# Antibody variants against a helical site on a Gilliamella DUF2732 protein

A methionine, cradled by aromatic and aliphatic antibody side chains, marks the middle of a helical site on the target, a DUF2732 family protein from Gilliamella. All structures and binding effects described here are computed, and none has been measured.

Target sequence: MMYLNNITQSKLQDLTEQIKQETEQRLCDRYISRLMQLGGHIVDKGLTASEVNELLYQEGQKLRNQSYETEA

Starting antibody Fv: VH: EVQLVQSGAEVKKPGESLKISCKGSGYGFTFTAIGWVRQMPGKGLEWMGIIYMLFSYIRYSPSFQGQVTISADKSITTAYLQWSSLKASDTAMYYCARFDWNFVSIIMHWGQGTLVTVSS VL: DIVMTQTPLSSPVTLGQPASISCRSSQSLLDDYGKIQLYWLQQRPGQPPRLLIYEASNRASGVPDRFSGSGAGTDFTLKISRVEAEDVGVYYCMQILKLPFTFGGGTKVEIK

Backbone model:
């Protein structure tokens, strides 16, 4: 009985760490992809400094909203 | 125009190493990613992994993690797929796919393929 | 991982008749920006894959208008309004929402 509880606790700890690593990886994938999209768009459209400022402002607002939703 | 040119066909023995290449166009390569896809004889497409060029950020499919190495040399706009020790089961066609991320859409382009034959 | 299930496995079609290919994903393919990350590929015999449809419904450059894609959520369809001899090959759906990217099993279109 006690030996079974120890195995269950060990498996739970392993699962928790796996979920944490998978979550961090998903966030990194999302941010990398978004940065690639922004860079590609800026270059493809030849955006001016003013247009880049507006683009980055809008992206900053999206990230603030997404961060709140993700953490909640 | 985007083009992907892969290295030529390979005939190898089990246990040998191999590194195949996928060369893309130079301009704009920084904001792309190169994925690798396996197609075993008579079978469908299998995702192996991808490298995001700007950050050299690499993600493997779980089935291929530890089995291959993905890398790139940005100075020559080339991505690589590498085995340290080939198996007969690695016999397949290998494609590279280029993903161009832009604000509107993601467009992909495919290389011509590299046939790898591993036999005793 | 997102599982992609494609039907039918084989679609023999009389020249000039329509073909319809179904693809189902194990989860929604809608991204945070309202784009559906479902792509269709065509692989003619002996050739590499070719982008046919991007974001579920948009034809890639040079793709004839007899090809159309539709669907949302988890259910997607590729239609060929009138099959021509050059349409013979294997068609794959592919999701690019989450790594690892995944493919459907393929549908072989052939002339009967």
């Amino acid at each position: 009985m006690m030996y079974l509880n120890n195995i269950t606790q060990s498996k739970l700890q392993d699962l928790t760490e796996q979920i944490k690593q998978e979550t961090e990886q998903r966030l990194c994938d999302r941010y990398i992809s978004r940065l690639m999209q922004l860079g590609g768009h800026i270059v493809d459209k030849g955006l001016t400094a003013s247009e880049v400022n507006e683009l980055l402002y809008q992206e900053g607002q999206k990230l603030r909203n997404q961060s709140y939703e993700t953490e909640a | 125009e985007v083009q992907l040119v892969q290295s030529g066909a390979e005939v190898k023995k089990p246990g040998e190493s191999l590194k195949i290449s996928c060369k893309g166009s130079g301009y704009g390569f920084t904001f792309t990613a190169i994925g690798w896809v396996r197609q075993m004889p008579g079978k469908g497409l299998e995702w192996m992994g991808i490298i995001y060029m700007l950050f050299s950020y690499i993600r493997y499919s779980p089935s291929f993690q530890g089995q291959v190495t993905i890398s790139a040399d940005k100075s020559i706009t080339t991505a690589y797929l590498q085995w340290s020790s080939l198996k007969a089961s690695d016999t397949a066609m290998y494609y590279c796919a280029r993903f161009d991320w832009n604000f509107v859409s993601i467009i992909m382009h495919w290389g011509q393929g590299t046939l790898v034959t591993v036999s005793s | 991982d997102i599982v992609m299930t494609q039907t039918p496995l084989s679609s023999p079609v009389t020249l000039g008749q329509p073909a319809s290919i179904s693809c189902r994903s194990s989860q929604s393919l809608l991204d945070d920006y309202g784009k559906i990350q479902l792509y269709w590929l065509q692989q003619r015999p002996g050739q590499p894959p070719r982008l046919l449809i991007y974001e579920a419904s948009n034809r890639a450059s040079g793709v004839p208008d007899r090809f159309s894609g539709s669907g949302a959520g988890t259910d997607f369809t590729l239609k060929i309004s009138r099959v021509e001899a050059e349409d013979v090959g294997v068609y794959y759906c592919m999701q690019i929402l989450k790594l690892p990217f995944t493919f459907g099993g393929g549908t072989k279109v052939e002339i009967k």

Numbering is sequential along each chain. Target Met36 lies among Ile32, Leu35, Gly39 and Gly40, with charged residues on either side of this nonpolar stretch. Each design is compared with the parent, meaning the best design so far.

## 1. Heavy-chain threonine 32 to phenylalanine and arginine 59 to tyrosine

Thr32 in CDR-H1 grazes target Met36, while Arg59 in CDR-H2 lies against target Gln25 and forms a salt bridge with Asp29. The design ranks worse and is set aside. It yields no reliable pose, so loss of the charge pair is only a possible cause, and the two changes cannot be separated.

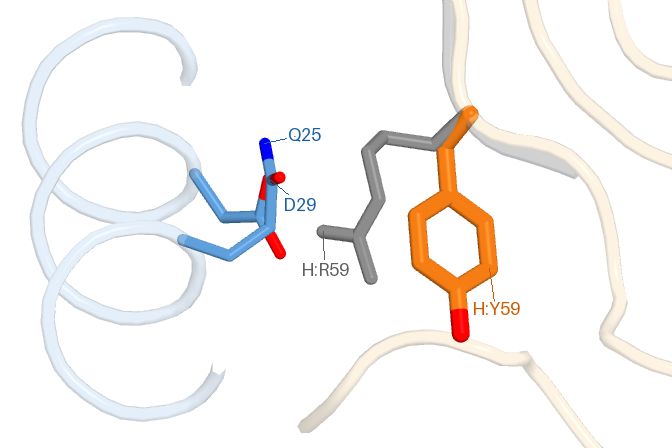
Heavy-chain arginine 59 (gray) to tyrosine (orange), overlaid on the parent's pose, with target Gln25 and Asp29 (blue). Here and below, any dashes link polar atoms that lie close in one sampled model; the text goes by what most predictions agree on, which may be fewer bonds.

## 2. Heavy-chain tryptophan 101 to phenylalanine

Trp101 in CDR-H3 rests on target Met36 and Gln37. The calculation favors the change, and this design becomes the parent. Phenylalanine keeps both contacts, while heavy-chain Phe31 gains target Met36 and heavy-chain Phe55 loses target Leu35. The smaller ring may fit more easily, although the contacts offer no clear explanation.

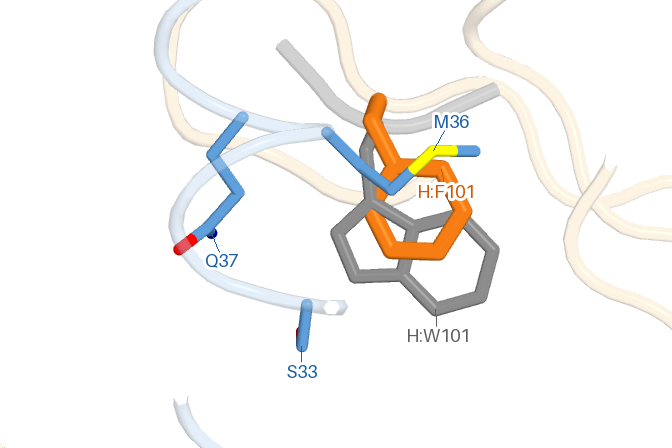
Heavy-chain tryptophan 101 to phenylalanine, with target Ser33, Met36 and Gln37.

## 3. Heavy-chain phenylalanine 103 to leucine

Phe103 in CDR-H3 makes only marginal contact with target His41. Leucine is predicted to strengthen binding and is carried forward. It nestles against target Gln37, Leu38, His41 and Leu55, with a backbone hydrogen bond to His41. Hydrogen bonds also appear between heavy-chain Asn102 and target Asp44, and between light-chain Asp32 and target Gln66. The branched side chain probably enters a partly hydrophobic recess that suits a flat ring poorly.

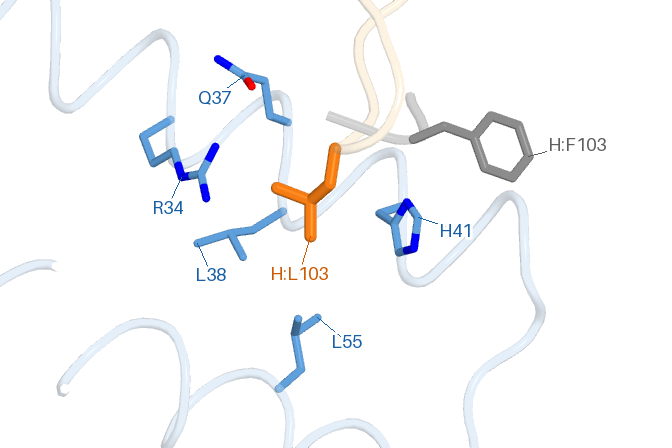
Heavy-chain phenylalanine 103 to leucine, with the earlier binder overlaid on the new pose, near target Gln37, Leu38, His41 and Leu55.

## 4. Heavy-chain methionine 53 to isoleucine and valine 104 to aspartate

Met53 in CDR-H2 skims target Met36, and Val104 in CDR-H3 scarcely reaches target His41. The design ranks higher, and both changes enter the parent. Ile53 remains peripheral, whereas Asp104 forms a salt bridge with target Lys45. Heavy-chain Phe55 also gains contact with target Met36. The new charge pair is a plausible cause, but neither change is made alone.

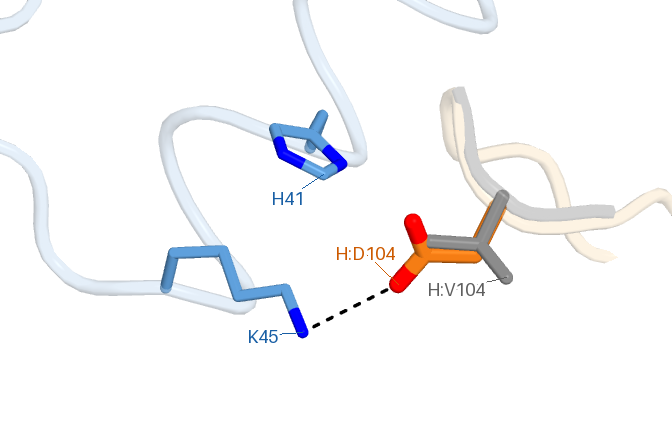
Heavy-chain valine 104 to aspartate, with target His41 and Lys45.

## 5. Light-chain lysine 98 to glutamate

Lys98 in CDR-L3 is just within reach of target Arg26. The design ranks about level with the parent, which is retained. Glutamate forms a salt bridge with Arg26, but the backbone hydrogen bond from light-chain Leu99 to that arginine disappears. Gain and loss may cancel.

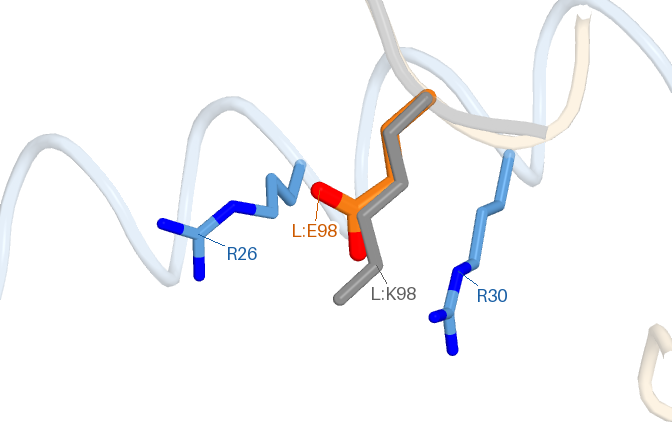
Light-chain lysine 98 to glutamate, with target Arg26 and Arg30.

## 6. Light-chain tyrosine 33 to tryptophan

In the parent, Tyr33 of CDR-L1 contacts target Arg34, Lys62 and Gln66 and hydrogen-bonds to Glu59. Tryptophan is predicted to be tolerated, without advantage, and is not adopted. It lies against target Arg30 and Arg34, where contact between a broad ring and arginine side chains may compensate for the lost interactions.

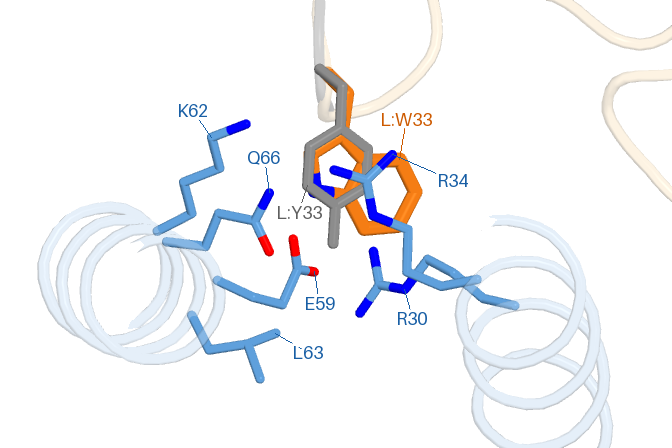
Light-chain tyrosine 33 to tryptophan, with target Arg30, Arg34, Glu59, Lys62 and Gln66.

## 7. Light-chain aspartate 32 to serine

Asp32 in CDR-L1 forms a salt bridge with target Arg30 and meets Gln66 through packing and a backbone hydrogen bond. The ranking is essentially unchanged, and the parent stands. Serine hardly engages either residue, suggesting that these interactions bring little net benefit, as is common for charge pairs exposed to water.

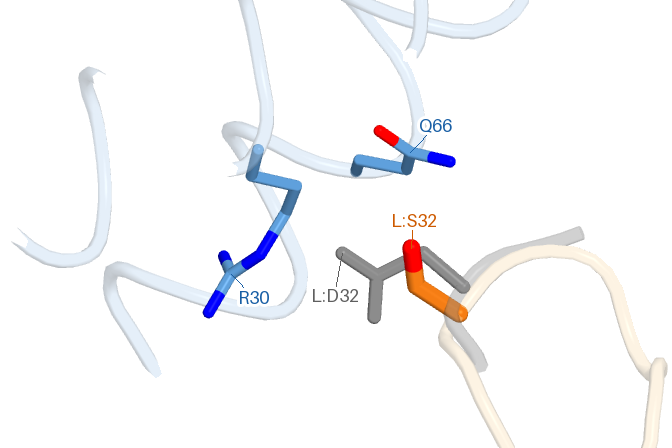
Light-chain aspartate 32 to serine, with target Arg30 and Gln66.

## 8. Heavy-chain arginine 59 to leucine

Arg59 contacts target Gln25 and pairs with Asp29, but also sits near the like charge of target Arg26. Leucine is disfavored by the calculation and is dropped. It only brushes Gln25 and Asp29. The salt bridge and packing apparently outweigh any repulsion, a reading that also fits design 1.

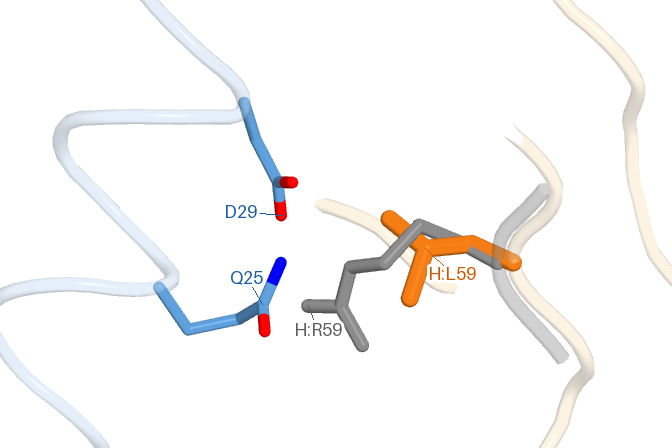
Heavy-chain arginine 59 to leucine, with target Gln25 and Asp29.

## 9. Light-chain aspartate 32 to glutamate

Asp32, which links target Arg30 and Gln66, is lengthened by one methylene group. The design ranks much like the parent and does not replace it. Glutamate touches both residues and preserves the salt bridge, though not the backbone hydrogen bond. Side-chain length seems to matter little here.

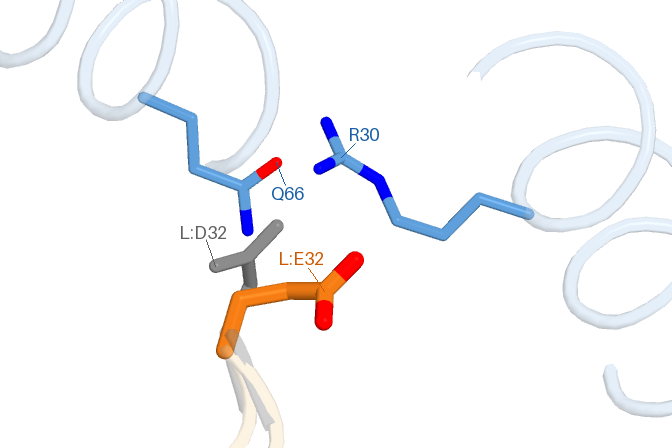
Light-chain aspartate 32 to glutamate, with target Arg30 and Gln66.

## 10. Heavy-chain threonine 30 to arginine

Thr30 in CDR-H1 has only glancing contact with target Met36. The change is predicted to be neutral, so threonine stays. Arginine is equally peripheral, and its charge presumably finds no partner.

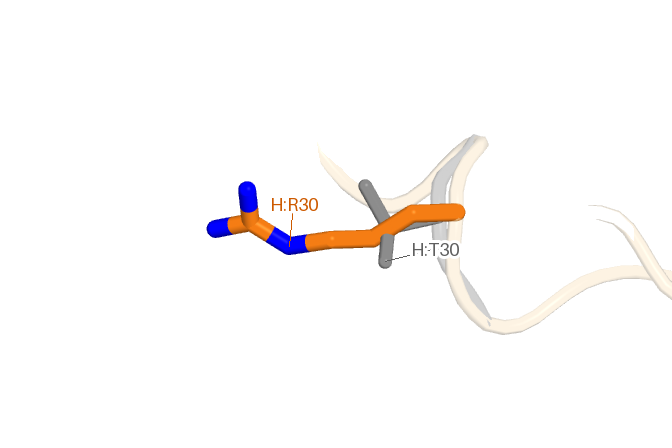
Heavy-chain threonine 30 to arginine, with no target residue near enough to show.

## 11. Heavy-chain phenylalanine 31 to methionine and phenylalanine 101 to tryptophan

Phe31 in CDR-H1 covers target Gly39, Gly40 and Val43, while Phe101 sits on target Met36 and Gln37. Together the changes are predicted to weaken binding, and neither is kept. Met31 reaches only Gly39. Trp101 retains both partners, but heavy-chain Ile106 loses target Gln37, and contacts gained elsewhere evidently do not compensate.

Glycines leave a flat helical surface that may suit a ring better than a flexible chain. However, tryptophan already ranks below phenylalanine at heavy-chain position 101 in design 2, so the methionine's share is uncertain.

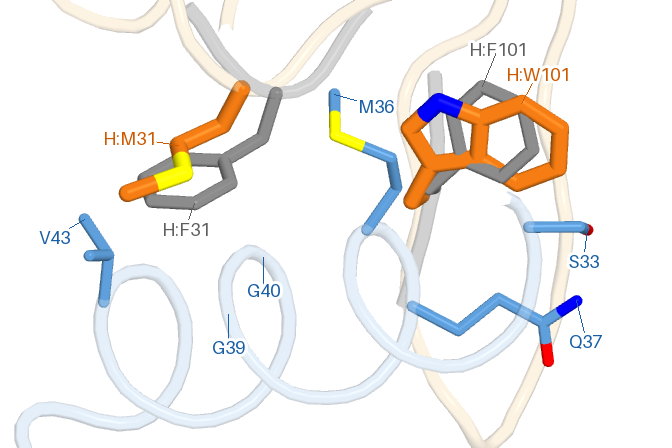
Heavy-chain phenylalanine 31 to methionine and phenylalanine 101 to tryptophan, with target Met36, Gln37, Gly39, Gly40 and Val43.

## 12. Light-chain aspartate 32 to tyrosine

Asp32, the acidic partner of target Arg30 and a neighbor of target Gln66, gives way to an aromatic ring. The calculation shows no clear preference, and the parent remains. Tyrosine leans on both residues without a salt bridge, while light-chain Tyr33 loses target Glu59 and Lys62. Taken with serine and glutamate, this suggests a permissive position.

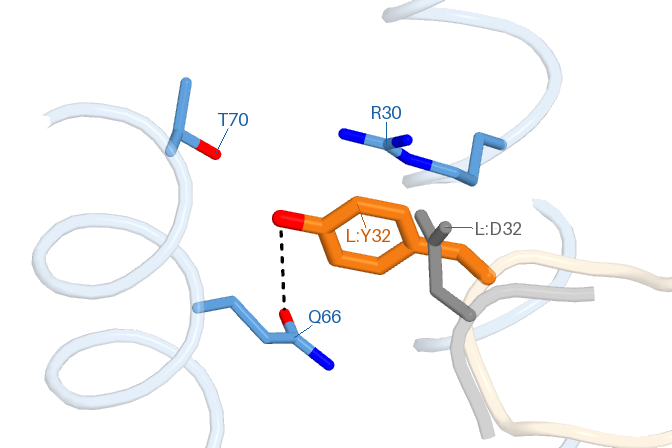
Light-chain aspartate 32 to tyrosine, with target Arg30, Gln66 and Thr70.

## 13. Heavy-chain aspartate 104 to tyrosine

Asp104 pairs with target Lys45. The design ranks lower and is discarded. Tyrosine settles against target His41 and the salt bridge is lost. Heavy-chain Asn102 also trades its hydrogen bond to target Asp44 for a backbone bond to Gln37. Consistent with design 4, a negative charge appears more useful here than added bulk.

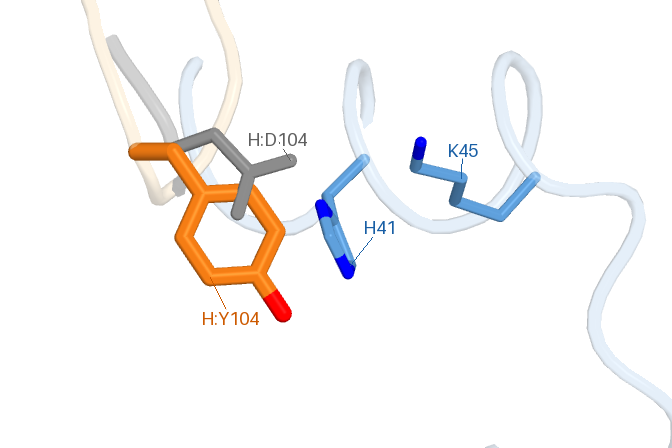
Heavy-chain aspartate 104 to tyrosine, with target His41 and Lys45.

## 14. Light-chain leucine 99 to glycine

Leu99 in CDR-L3 touches target Asp29 and makes a backbone hydrogen bond to Arg26. The change is predicted to be damaging, so leucine is retained. Glycine holds no stable contact, and heavy-chain Tyr57 loses its hydrogen bond to target Gln25, although heavy-chain Asn102 gains one to target Gln37. Removing the side chain may both sacrifice packing and loosen the loop.

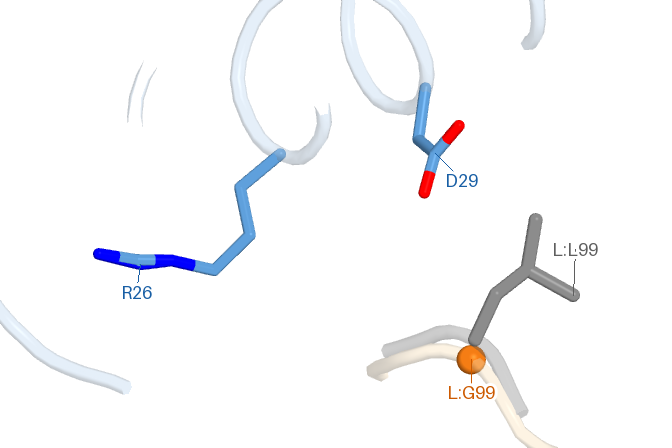
Light-chain leucine 99 to glycine, with target Arg26 and Asp29.

## 15. Heavy-chain leucine 103 to glutamine

Leu103 sits among target Gln37, Leu38, His41 and Leu55. Glutamine ranks worse, leaving the parent in place. It makes no persistent target contact, and the bond between heavy-chain Asn102 and target Asp44 is lost. With the polar amide and the larger phenylalanine both ranking below leucine, this recess seems to select for shape as well as hydrophobicity.

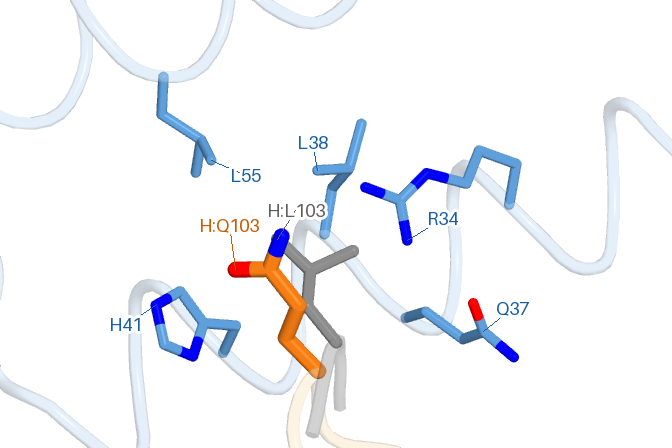
Heavy-chain leucine 103 to glutamine, with target Gln37, Leu38, His41 and Leu55.

## Final design and site preferences

Design 4 is the best overall and ranks far above the start, with a moderately confident predicted interface. It carries four heavy-chain changes: methionine 53 to isoleucine, tryptophan 101 to phenylalanine, phenylalanine 103 to leucine and valine 104 to aspartate.

Final sequence: VH: EVQLVQSGAEVKKPGESLKISCKGSGYGFTFTAIGWVRQMPGKGLEWMGIIYILFSYIRYSPSFQGQVTISADKSITTAYLQWSSLKASDTAMYYCARFDFNLDSIIMHWGQGTLVTVSS VL: DIVMTQTPLSSPVTLGQPASISCRSSQSLLDDYGKIQLYWLQQRPGQPPRLLIYEASNRASGVPDRFSGSGAGTDFTLKISRVEAEDVGVYYCMQILKLPFTFGGGTKVEIK

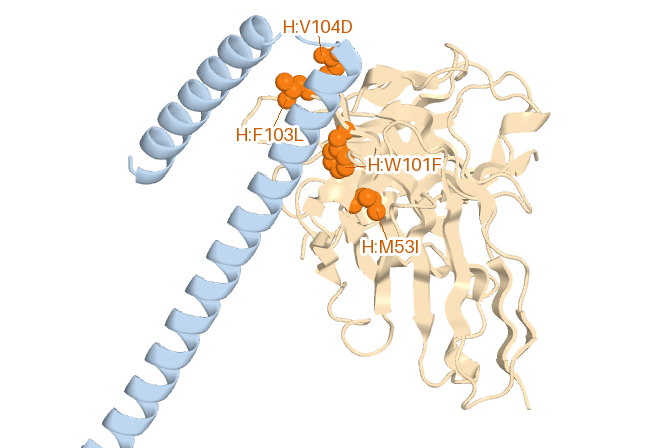
The final complex, with the target pale blue, the binder pale orange and side chains that differ from the start as orange spheres.

The predictions favor a closely fitted hydrophobic center flanked by complementary charges. On the heavy chain, this means phenylalanine rather than tryptophan at 101 against target Met36, a branched aliphatic residue at 103 against target Leu38 and Leu55, and possibly a ring at 31 over the target's glycines. Heavy-chain Tyr52, Leu54, Phe55 and Tyr57 cover the patch around target Ile32 and Met36, although their individual importance is untested. At the flanks, the calculation prefers heavy-chain Arg59 opposite target Asp29, heavy-chain Asp104 opposite target Lys45, and light-chain Leu99 beside target Arg26 and Asp29.

Heavy-chain position 30 and light-chain positions 32, 33 and 98 accept the tested changes without predicted gain. The calculations argue against removing either heavy-chain charge pair, placing a polar or bulky aromatic residue at heavy-chain 103, or reducing light-chain 99 to glycine.